Target: peroxisomal protein 2 from Schizosaccharomyces pombe

Target sequence: MTHNTMLQRFNGLLEPTHLYIVSVVAYSACNRPDKISGIAKEAMEHVGPSIYPKLREALVKSSPLVGFPRTINSLREMTTNIPPPFPDEFARAADADIDTGKRGKIYFEKTYGKVTQRVLRSMQSSSLDLANIALDYAYGKVLSFNEVVSPLETSLMIIAALVPQDVNPQLRGHLKGALNHGATKEQVMSARNIALEISKECGIQFKGDIETL

Starting antibody Fv: VH: EVQLVQSGAEVKKPGSSVKVSCKASGGRFSDYAISWVRQAPGQGLEWMGVIIPIFGTANYAQKFQGRVTITADESTSTAYMELSSLRSEDTAVYYCARDLWFGEDYFDYWGQGTLVTVSS VL: NFMLTQPHSVSESPGKTVTISCTRSSGSIADNYVQWYQQRPGSAPTTVIYEDNQRPSGVPDRFSGSIDSSSNSASLTISGLKTEDEADYYCQSYDSSNYEWVFGGGTKLTVL

Predicted starting complex, target first:
Amino acid sequence: MTHNTMLQRFNGLLEPTHLYIVSVVAYSACNRPDKISGIAKEAMEHVGPSIYPKLREALVKSSPLVGFPRTINSLREMTTNIPPPFPDEFARAADADIDTGKRGKIYFEKTYGKVTQRVLRSMQSSSLDLANIALDYAYGKVLSFNEVVSPLETSLMIIAALVPQDVNPQLRGHLKGALNHGATKEQVMSARNIALEISKECGIQFKGDIETL
Amino acid sequence: EVQLVQSGAEVKKPGSSVKVSCKASGGRFSDYAISWVRQAPGQGLEWMGVIIPIFGTANYAQKFQGRVTITADESTSTAYMELSSLRSEDTAVYYCARDLWFGEDYFDYWGQGTLVTVSS
Amino acid sequence: NFMLTQPHSVSESPGKTVTISCTRSSGSIADNYVQWYQQRPGSAPTTVIYEDNQRPSGVPDRFSGSIDSSSNSASLTISGLKTEDEADYYCQSYDSSNYEWVFGGGTKLTVL
């Protein structure tokens, strides 16, 4: 039986590192942790062992979007089936010395640009506390830490996490936000299309068309 | 094809209320907000408020606070605008518009308009 | 709470270029996106420019939008004027302080 690699399946759509980040996060969001180790093995063979900490960080960064249970299971599949090539460490150890709340606010403002205040207002109209948690925790502690997974890579990861969830308003914001973080239109649409194909493979039922740029 | 189809023209007496409907098709209703804009004869466009159906929340222009109620019914893909305590100066064409509220900031489609005439 | 001021009317000949201004009274025009809508008599408005300078599909490239921070204004420029461009034009921007959409007063474009 022939095995289709992610590189063969999505030939030329993204550079390999971006493809593997998008792929592991999309499968994690689809609750398919069983797919993660195969992708991680392919990534290490093609890119080298240095991609392992990137994939681990991409999954960790996806947790505010995917949720802790699916993220835990996805990370466990990786560590159980692939010996980590490097010791694990507290990637955010130096964050104790900085104002992560300010970092998160700056990241949020770059993501949304001129629409920042309207997005913030709409979250606040639902819950003041949720809006603060999004800024302080999701953006401050998680998404705005970019020393392992860059802002561009983070934006592609976010797209991969959101597509399977069928949430067009939030996806629309992050498709545009990825451009603000330096992704090209082609990279954004490729990440969206790869995540959509993975979602369909995983049996995700969409209520309508998924947003595009 | 995205379409916003509004209810028909109405003639109302001062002091009464009017409820205008806006049925959306050709997209997913919960993905967008619906704004309401009015235009008195020979005058410009005036924003009245918006409903964000996924949150069930509405925001109103300060001028209309207390007189306007904007609601949505996701099951019928329909938004409603109700204006109470009508006066002759409320005579206008009332438009609904699809509002790309999250991540983008503009109206992409407009309804055909509903003429509301307030006369004694 | 700011106002957007437009000229009441402008006119120009077919084939020429016209510019319609939209001046913001307080705060910076650059803080929020500016949209432009075209409205022919008896019809609903349609979007001709969004997000300062973007054109919806089907809008000819002779329509363009720009922002001038030094005059605190936005401009709609229509080159190669056609008689079909005769309409009312409205600018629009978001008031982040009061959470309201603001429209300009409108400009009647006459193509002579």
């Amino acid at each position: 039986m022939t095995h289709n690699t992610m590189l063969q399946r999505f030939n030329g759509l993204l550079e390999p590192t971006h493809l593997y980040i998008v792929s592991v996060v999309a499968y994690s969001a689809c609750n398919r942790p069983d797919k993660i180790s195969g992708i991680a093995k392919e990534a290490m063979e093609h890119v080298g062992p240095s991609i392992y900490p990137k994939l681990r960080e991409a999954l960790v960064k996806s947790s505010p979007l995917v949720g802790f249970p699916r993220t835990i299971n996805s990370l466990r599949e990786m560590t159980t089936n692939i010996p980590p090539p490097f010791p694990d460490e507290f990637a955010r150890a130096a964050d104790a010395d900085i104002d992560t709340g300010k970092r998160g606010k700056i990241y949020f403002e770059k993501t949304y640009g001129k629409v920042t205040q309207r997005v913030l207002r709409s979250m606040q109209s639902s819950s003041l506390d949720l809006a603060n948690i999004a800024l302080d925790y999701a953006y401050g502690k998680v998404l705005s830490f970019n020393e392992v997974v860059s802002p561009l890579e983070t934006s592609l990861m976010i797209i991969a996490a959101l597509v399977p969830q069928d949430v067009n308003p939030q996806l629309r914001g992050h498709l545009k936000g990825a451009l603000n973080h330096g992704a090209t239109k082609e990279q954004v649409m490729s990440a969206r299309n790869i995540a959509l194909e993975i979602s369909k493979e995983c049996g995700i039922q969409f209520k309508g068309d998924i947003e595009t740029l | 094809e995205v379409q916003l189809v509004q209810s028909g023209a109405e003639v109302k007496k001062p002091g009464s209320s009017v409820k205008v409907s806006c049925k959306a098709s050709g997209g997913r209703f919960s993905d967008y907000a619906i704004s309401w804009v009015r235009q008195a004869p020979g005058q410009g466009l005036e924003w009245m408020g918006v409903i964000i159906p996924i949150f069930g929340t509405a925001n109103y222009a300060q001028k209309f606070q207390g007189r306007v109620t904007i609601t949505a019914d996701e099951s019928t893909s329909t938004a409603y605008m109700e204006l109470s305590s009508l006066r002759s100066e409320d005579t206008a064409v009332y438009y609904c518009a699809r509002d790309l509220w999250f991540g983008e900031d503009y109206f992409d489609y407009w309804g055909q308009g509903t003429l509301v005439t307030v006369s004694s | 709470n700011f106002m957007l001021t437009q000229p009441h009317s402008v006119s120009e000949s077919p084939g020429k270029t016209v510019t319609i201004s939209c001046t913001r009274s307080s705060g910076s025009i650059a803080d929020n996106y500016v949209q432009w809508y075209q409205q022919r008599p008896g019809s609903a408005p349609t979007t001709v420019i969004y997000e300062d300078n973007q054109r919806p599909s089907g809008v000819p490239d002779r329509f363009s939008g720009s922002i001038d921070s030094s005059s605190n204004s936005a401009s709609l420029t229509i080159s190669g004027l056609k008689t079909e461009d005769e309409a009312d034009y409205y600018c629009q921007s978001y008031d982040s302080s009061n959470y309201e959409w603001v429209f300009g007063g409108g400009t009647k474009l006459t193509v002579l």

All structures and binding effects described here came from computation, not measurement.

## Mutant 1

Following H:Asp99Trp/H:Phe102Leu, the complex was predicted to be about as stable as with the starting design, which remained the current lead. (H: and L: mark the antibody chains, target residues have no prefix, and numbering is sequential along each chain.) H:Trp99 traded a salt bridge with Arg118 for packing. The smaller H:Leu102 still met Val119, Pro169 and Gln170, but lost Tyr112 and a backbone hydrogen bond to Arg172. New contacts from H:Arg28 to Asp166 may have compensated.

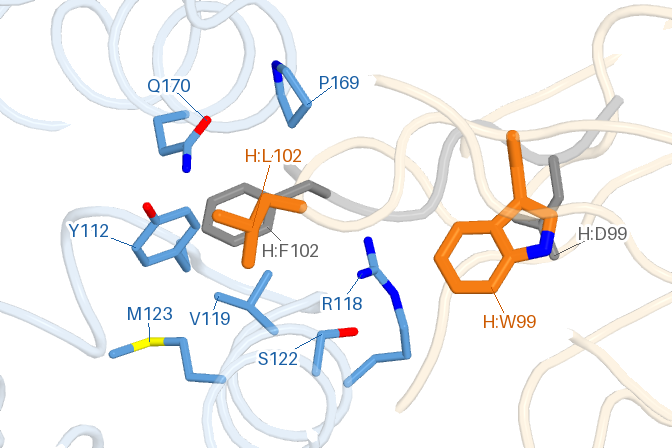
H:Asp99Trp/H:Phe102Leu near Tyr112, Arg118 and Pro169, with old side chains gray, new ones orange and target residues blue. Each close-up shows one of several predicted models, with close polar atoms joined by dashes; the text counts only contacts that most of the models share.

## Mutant 2

With H:Leu100Glu/H:Glu104Tyr/L:Tyr99His, predicted binding went up, and this mutant became the current lead. H:Glu100 packed against Arg172 and bonded to it through the backbone, despite lying near the like-charged Glu211. H:Tyr104 replaced a salt bridge to Lys176 with packing, and L:His99 added a hydrogen bond to Arg121. Together, the gains apparently outweighed losses that included the H:Asp99 salt bridge to Arg118.

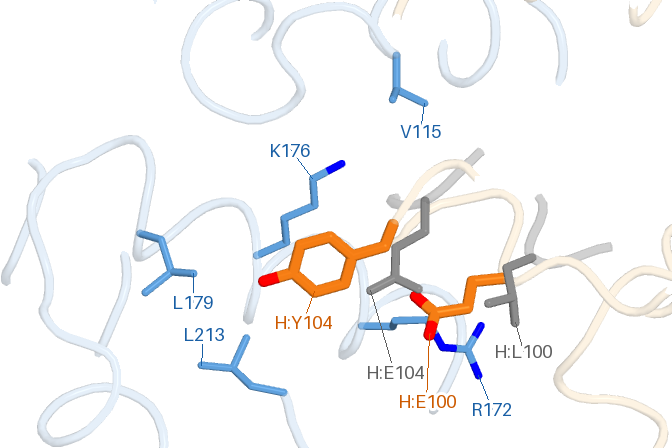
H:Leu100Glu/H:Glu104Tyr beside Arg172 and Lys176.

## Mutant 3

The modelled affinity of H:Phe55Leu/H:Glu100Leu/H:Tyr104Glu came out slightly behind the current lead. In CDR-H2, H:Leu55 only grazed Ser122, where phenylalanine had packed. H:Glu104 rested against Arg172 without recovering its salt bridge to Lys176. Removing both aromatic rings may have cost useful packing.

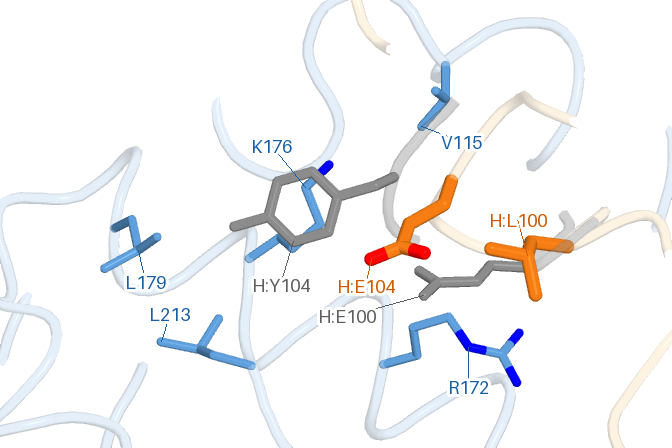
H:Glu100Leu/H:Tyr104Glu beside Arg172 and Lys176.

## Mutant 4

Modelling suggested that, upon H:Asp99Glu/H:Glu100Pro, the binder gained affinity, and both CDR-H3 mutations were carried forward. The longer H:Glu99 formed a salt bridge with Arg118, which aspartate had no longer held. H:Pro100 kept the packing against Arg172 and removed the negative charge near Glu211. Either change could have helped.

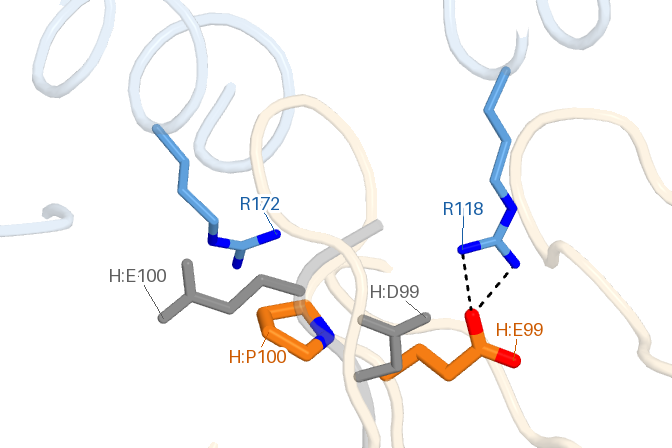
H:Asp99Glu/H:Glu100Pro with Arg118 and Arg172.

## Mutant 5

After H:Pro100Ile/H:Asp105Gln, the complex was computed to be slightly less stable, so the current lead stood. Isoleucine lay against Arg172 as proline had. The neutral H:Gln105 still touched Val115 but gave up the salt bridge to Arg118, a loss that new hydrogen bonds elsewhere may have partly offset.

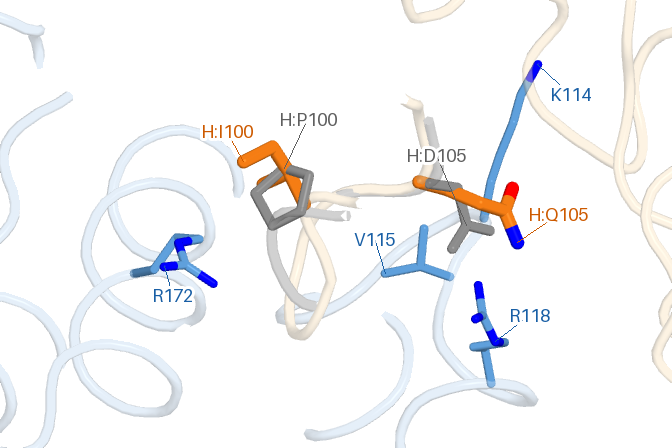
H:Pro100Ile/H:Asp105Gln near Val115, Arg118 and Arg172.

## Mutant 6

When H:Ala33Thr/H:Glu99Asp/H:Pro100Leu was introduced, predicted binding went down, and the mutant was dropped. H:Thr33 merely brushed Arg118, H:Asp99 preserved the salt bridge to it, and H:Leu100 still packed against Arg172 while adding a backbone hydrogen bond. These contacts did not explain the decline.

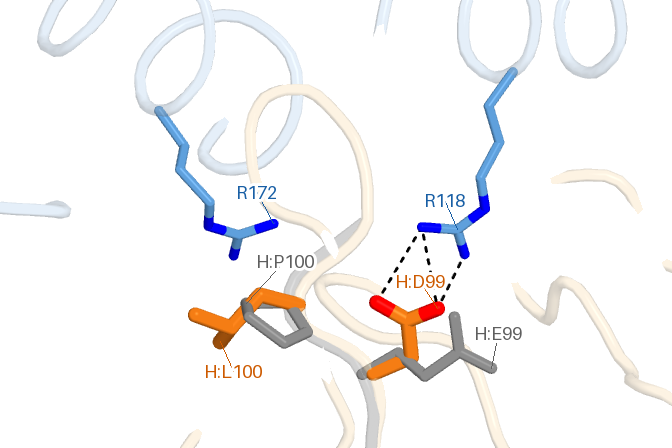
H:Glu99Asp/H:Pro100Leu with Arg118 and Arg172.

## Mutant 7

In predicted affinity, H:Glu99Asp/H:Pro100Leu/H:Gly103Ser fell behind the current lead. H:Ser103 kept glycine's backbone bond to Lys176 and added contacts with Arg172 and Gly173, but the shorter H:Asp99 lost hold of Arg118. The two reversions shared with mutant 6 were a plausible cause, though neither was isolated here.

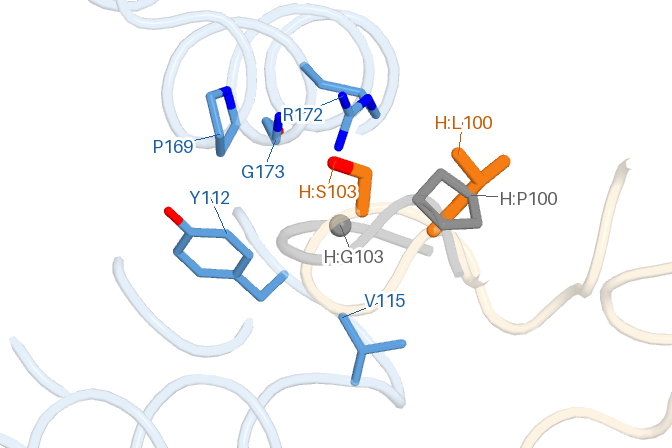
H:Pro100Leu/H:Gly103Ser near Pro169, Arg172 and Gly173.

## Mutant 8

Modelling indicated that H:Arg28His cost the binder affinity, and it was not kept. This CDR-H1 position stayed against Lys207 but lost its salt bridge to Asp166. Histidine, shorter and mostly uncharged, was probably a poor partner for that carboxylate.

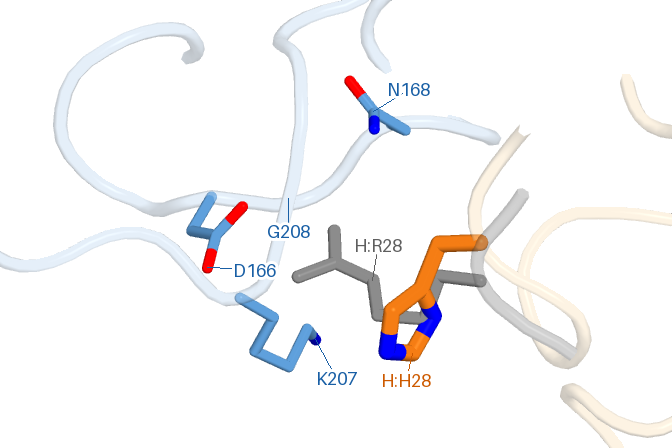
H:Arg28His beside Asp166 and Lys207.

## Mutant 9

Following H:Phe55Gly/H:Glu99Asp/H:Phe102Trp/H:Asp105Gln, the modelled complex was slightly more stable, making this the current lead. H:Trp102 retained the contacts with Val119, Pro169 and Gln170, while its larger ring, which carries an NH donor, reached Ser122 and Met123 and hydrogen-bonded to Tyr112. H:Asp99 maintained the salt bridge to Arg118. However, H:Gly55 gave up packing against Ser122 and Ser126, and H:Gln105 lost its salt bridge and hardly met the target. The tryptophan may have covered these losses, but it was never tested alone.

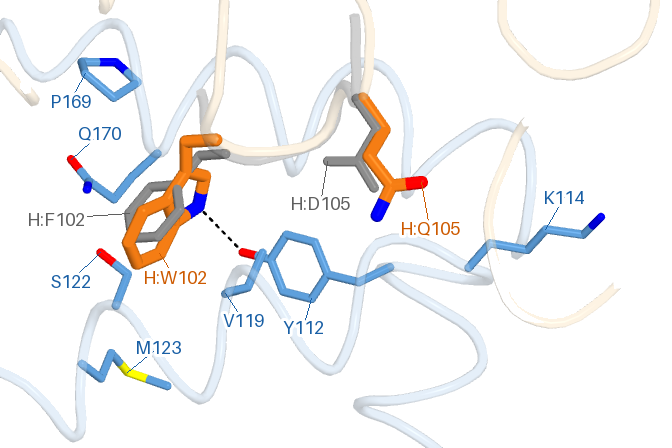
H:Phe102Trp/H:Asp105Gln among Tyr112, Lys114, Val119, Met123 and Pro169.

## Mutant 10

With H:Asp31Gln, computed binding went down, leaving the current lead in place. Glutamine made the same contacts with Asn168, Pro169 and Arg172, although H:Trp102 slipped away from Met123. The local contacts offered no explanation, but losing a negative charge near Arg172 may have mattered.

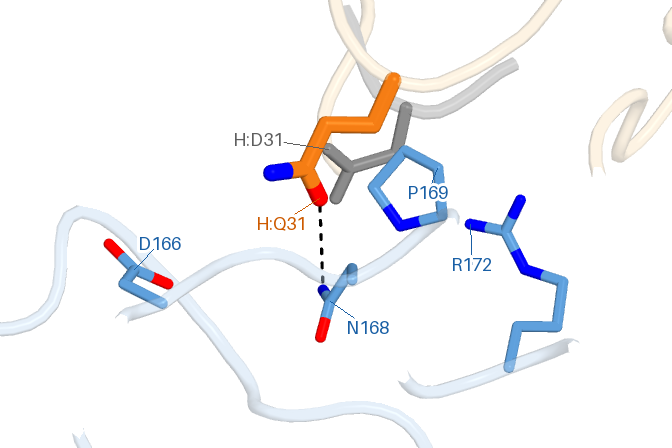
H:Asp31Gln next to Asn168, Pro169 and Arg172.

## Mutant 11

The expected affinity of H:Gly27Tyr/H:Pro100Ile came out about even with the current lead, which was retained. Like glycine, H:Tyr27 found no lasting contact with the target. H:Ile100 kept the packing against Arg172, while its backbone hydrogen bond moved from that residue to Arg118, apparently an even exchange.

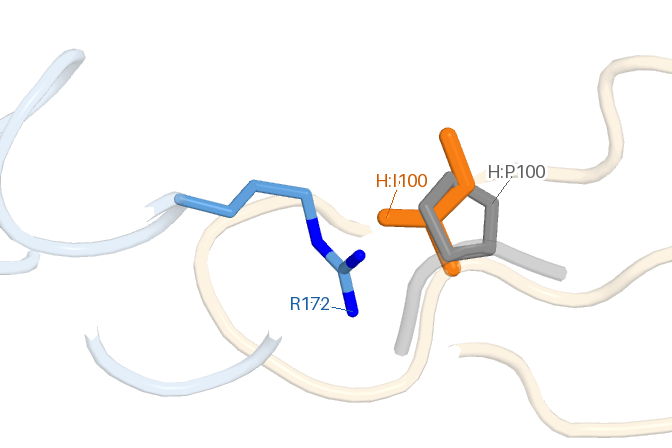
H:Pro100Ile beside Arg172.

## Mutant 12

Modelling suggested that the binder roughly retained its affinity upon H:Trp101Tyr, and the current lead was unchanged. Tyrosine preserved the backbone bond to Arg118 and packed there instead of against Pro169. Neighbouring H:Trp102 lost its contacts with Tyr112, Val119 and Met123, which implied that they were dispensable or compensated for.

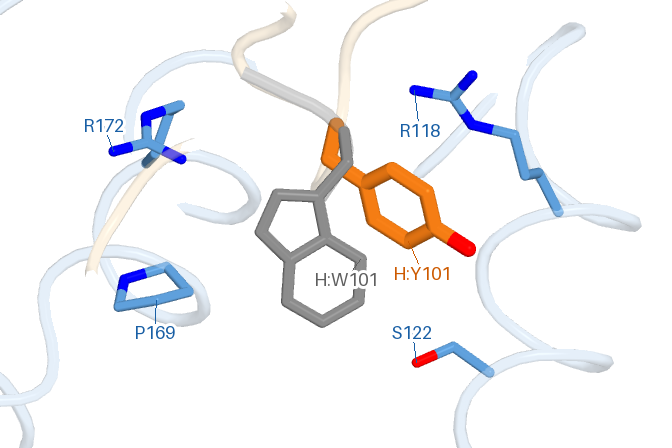
H:Trp101Tyr near Arg118, Ser122 and Pro169.

## Mutant 13

After H:Pro100Leu, the complex was predicted to be about equally stable, and the mutation was not adopted. Leucine packed against Arg172 without proline's backbone hydrogen bond. Proline thus seemed unnecessary in this background, which argued against blaming its removal alone for mutants 6 and 7.

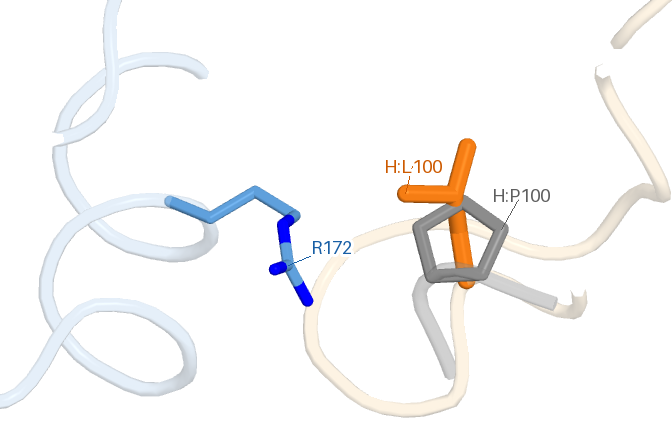
H:Pro100Leu beside Arg172.

## Mutant 14

When H:Pro100Ile/H:Trp101Tyr was made, predicted binding stayed about level, and the current lead held. H:Ile100 still lay against Arg172 and H:Tyr101 against Pro169. The backbone bond to Arg172 passed from H:100 to H:101, which lost its own bond to Arg118. The loop appeared able to rearrange these bonds at little cost.

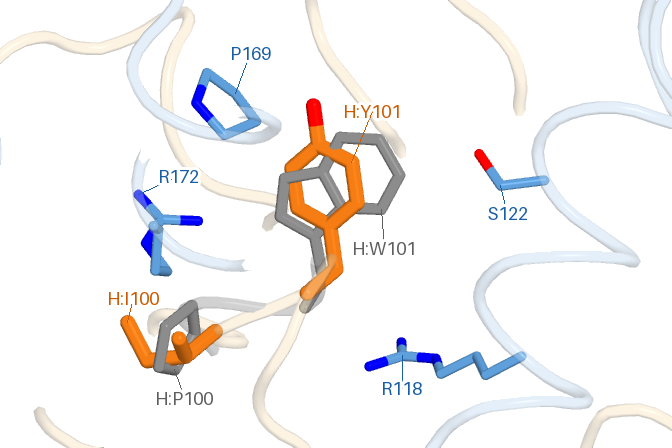
H:Pro100Ile/H:Trp101Tyr with Arg118, Pro169 and Arg172.

## Final design and target preferences

Mutant 9 was the best design overall, with predicted binding far better than at the start. It carried H:Phe55Gly/H:Leu100Pro/H:Phe102Trp/H:Glu104Tyr/H:Asp105Gln/L:Tyr99His, with H:99 back at the original aspartate.

Final sequences: VH: EVQLVQSGAEVKKPGSSVKVSCKASGGRFSDYAISWVRQAPGQGLEWMGVIIPIGGTANYAQKFQGRVTITADESTSTAYMELSSLRSEDTAVYYCARDPWWGYQYFDYWGQGTLVTVSS VL: NFMLTQPHSVSESPGKTVTISCTRSSGSIADNYVQWYQQRPGSAPTTVIYEDNQRPSGVPDRFSGSIDSSSNSASLTISGLKTEDEADYYCQSYDSSNHEWVFGGGTKLTVL

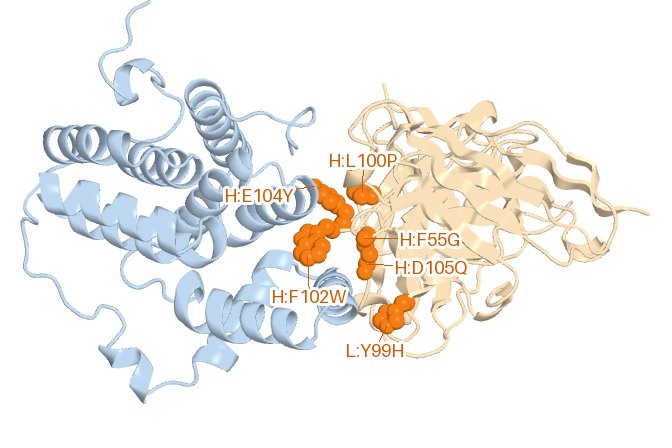
The final complex, with the target pale blue, the binder pale orange and side chains that differ from the start as orange spheres.

The predictions favored a binder that met the basic residues of the target's helices with both acids and packing side chains. In CDR-H3, that meant an acid at H:99 facing Arg118, proline or an aliphatic residue at H:100 against Arg172, and tryptophan or tyrosine at H:101. H:Trp102 among Val119, Pro169 and Gln170, H:Tyr104 on Lys176, and L:His99 bonding to Arg121 also featured, though each improved the predictions only alongside other mutations. The light-chain acids L:Glu51 and L:Asp52 paired with Lys176 and Lys114, respectively, and were never varied.

The clearest preferences lay in CDR-H1, where the predictions favored keeping the long, positive H:Arg28 opposite Asp166 and the short, acidic H:Asp31 beside Asn168 and Arg172. They disfavored H:Arg28His and H:Asp31Gln individually, as well as H:Glu99Asp/H:Pro100Leu combined with either H:Ala33Thr or H:Gly103Ser.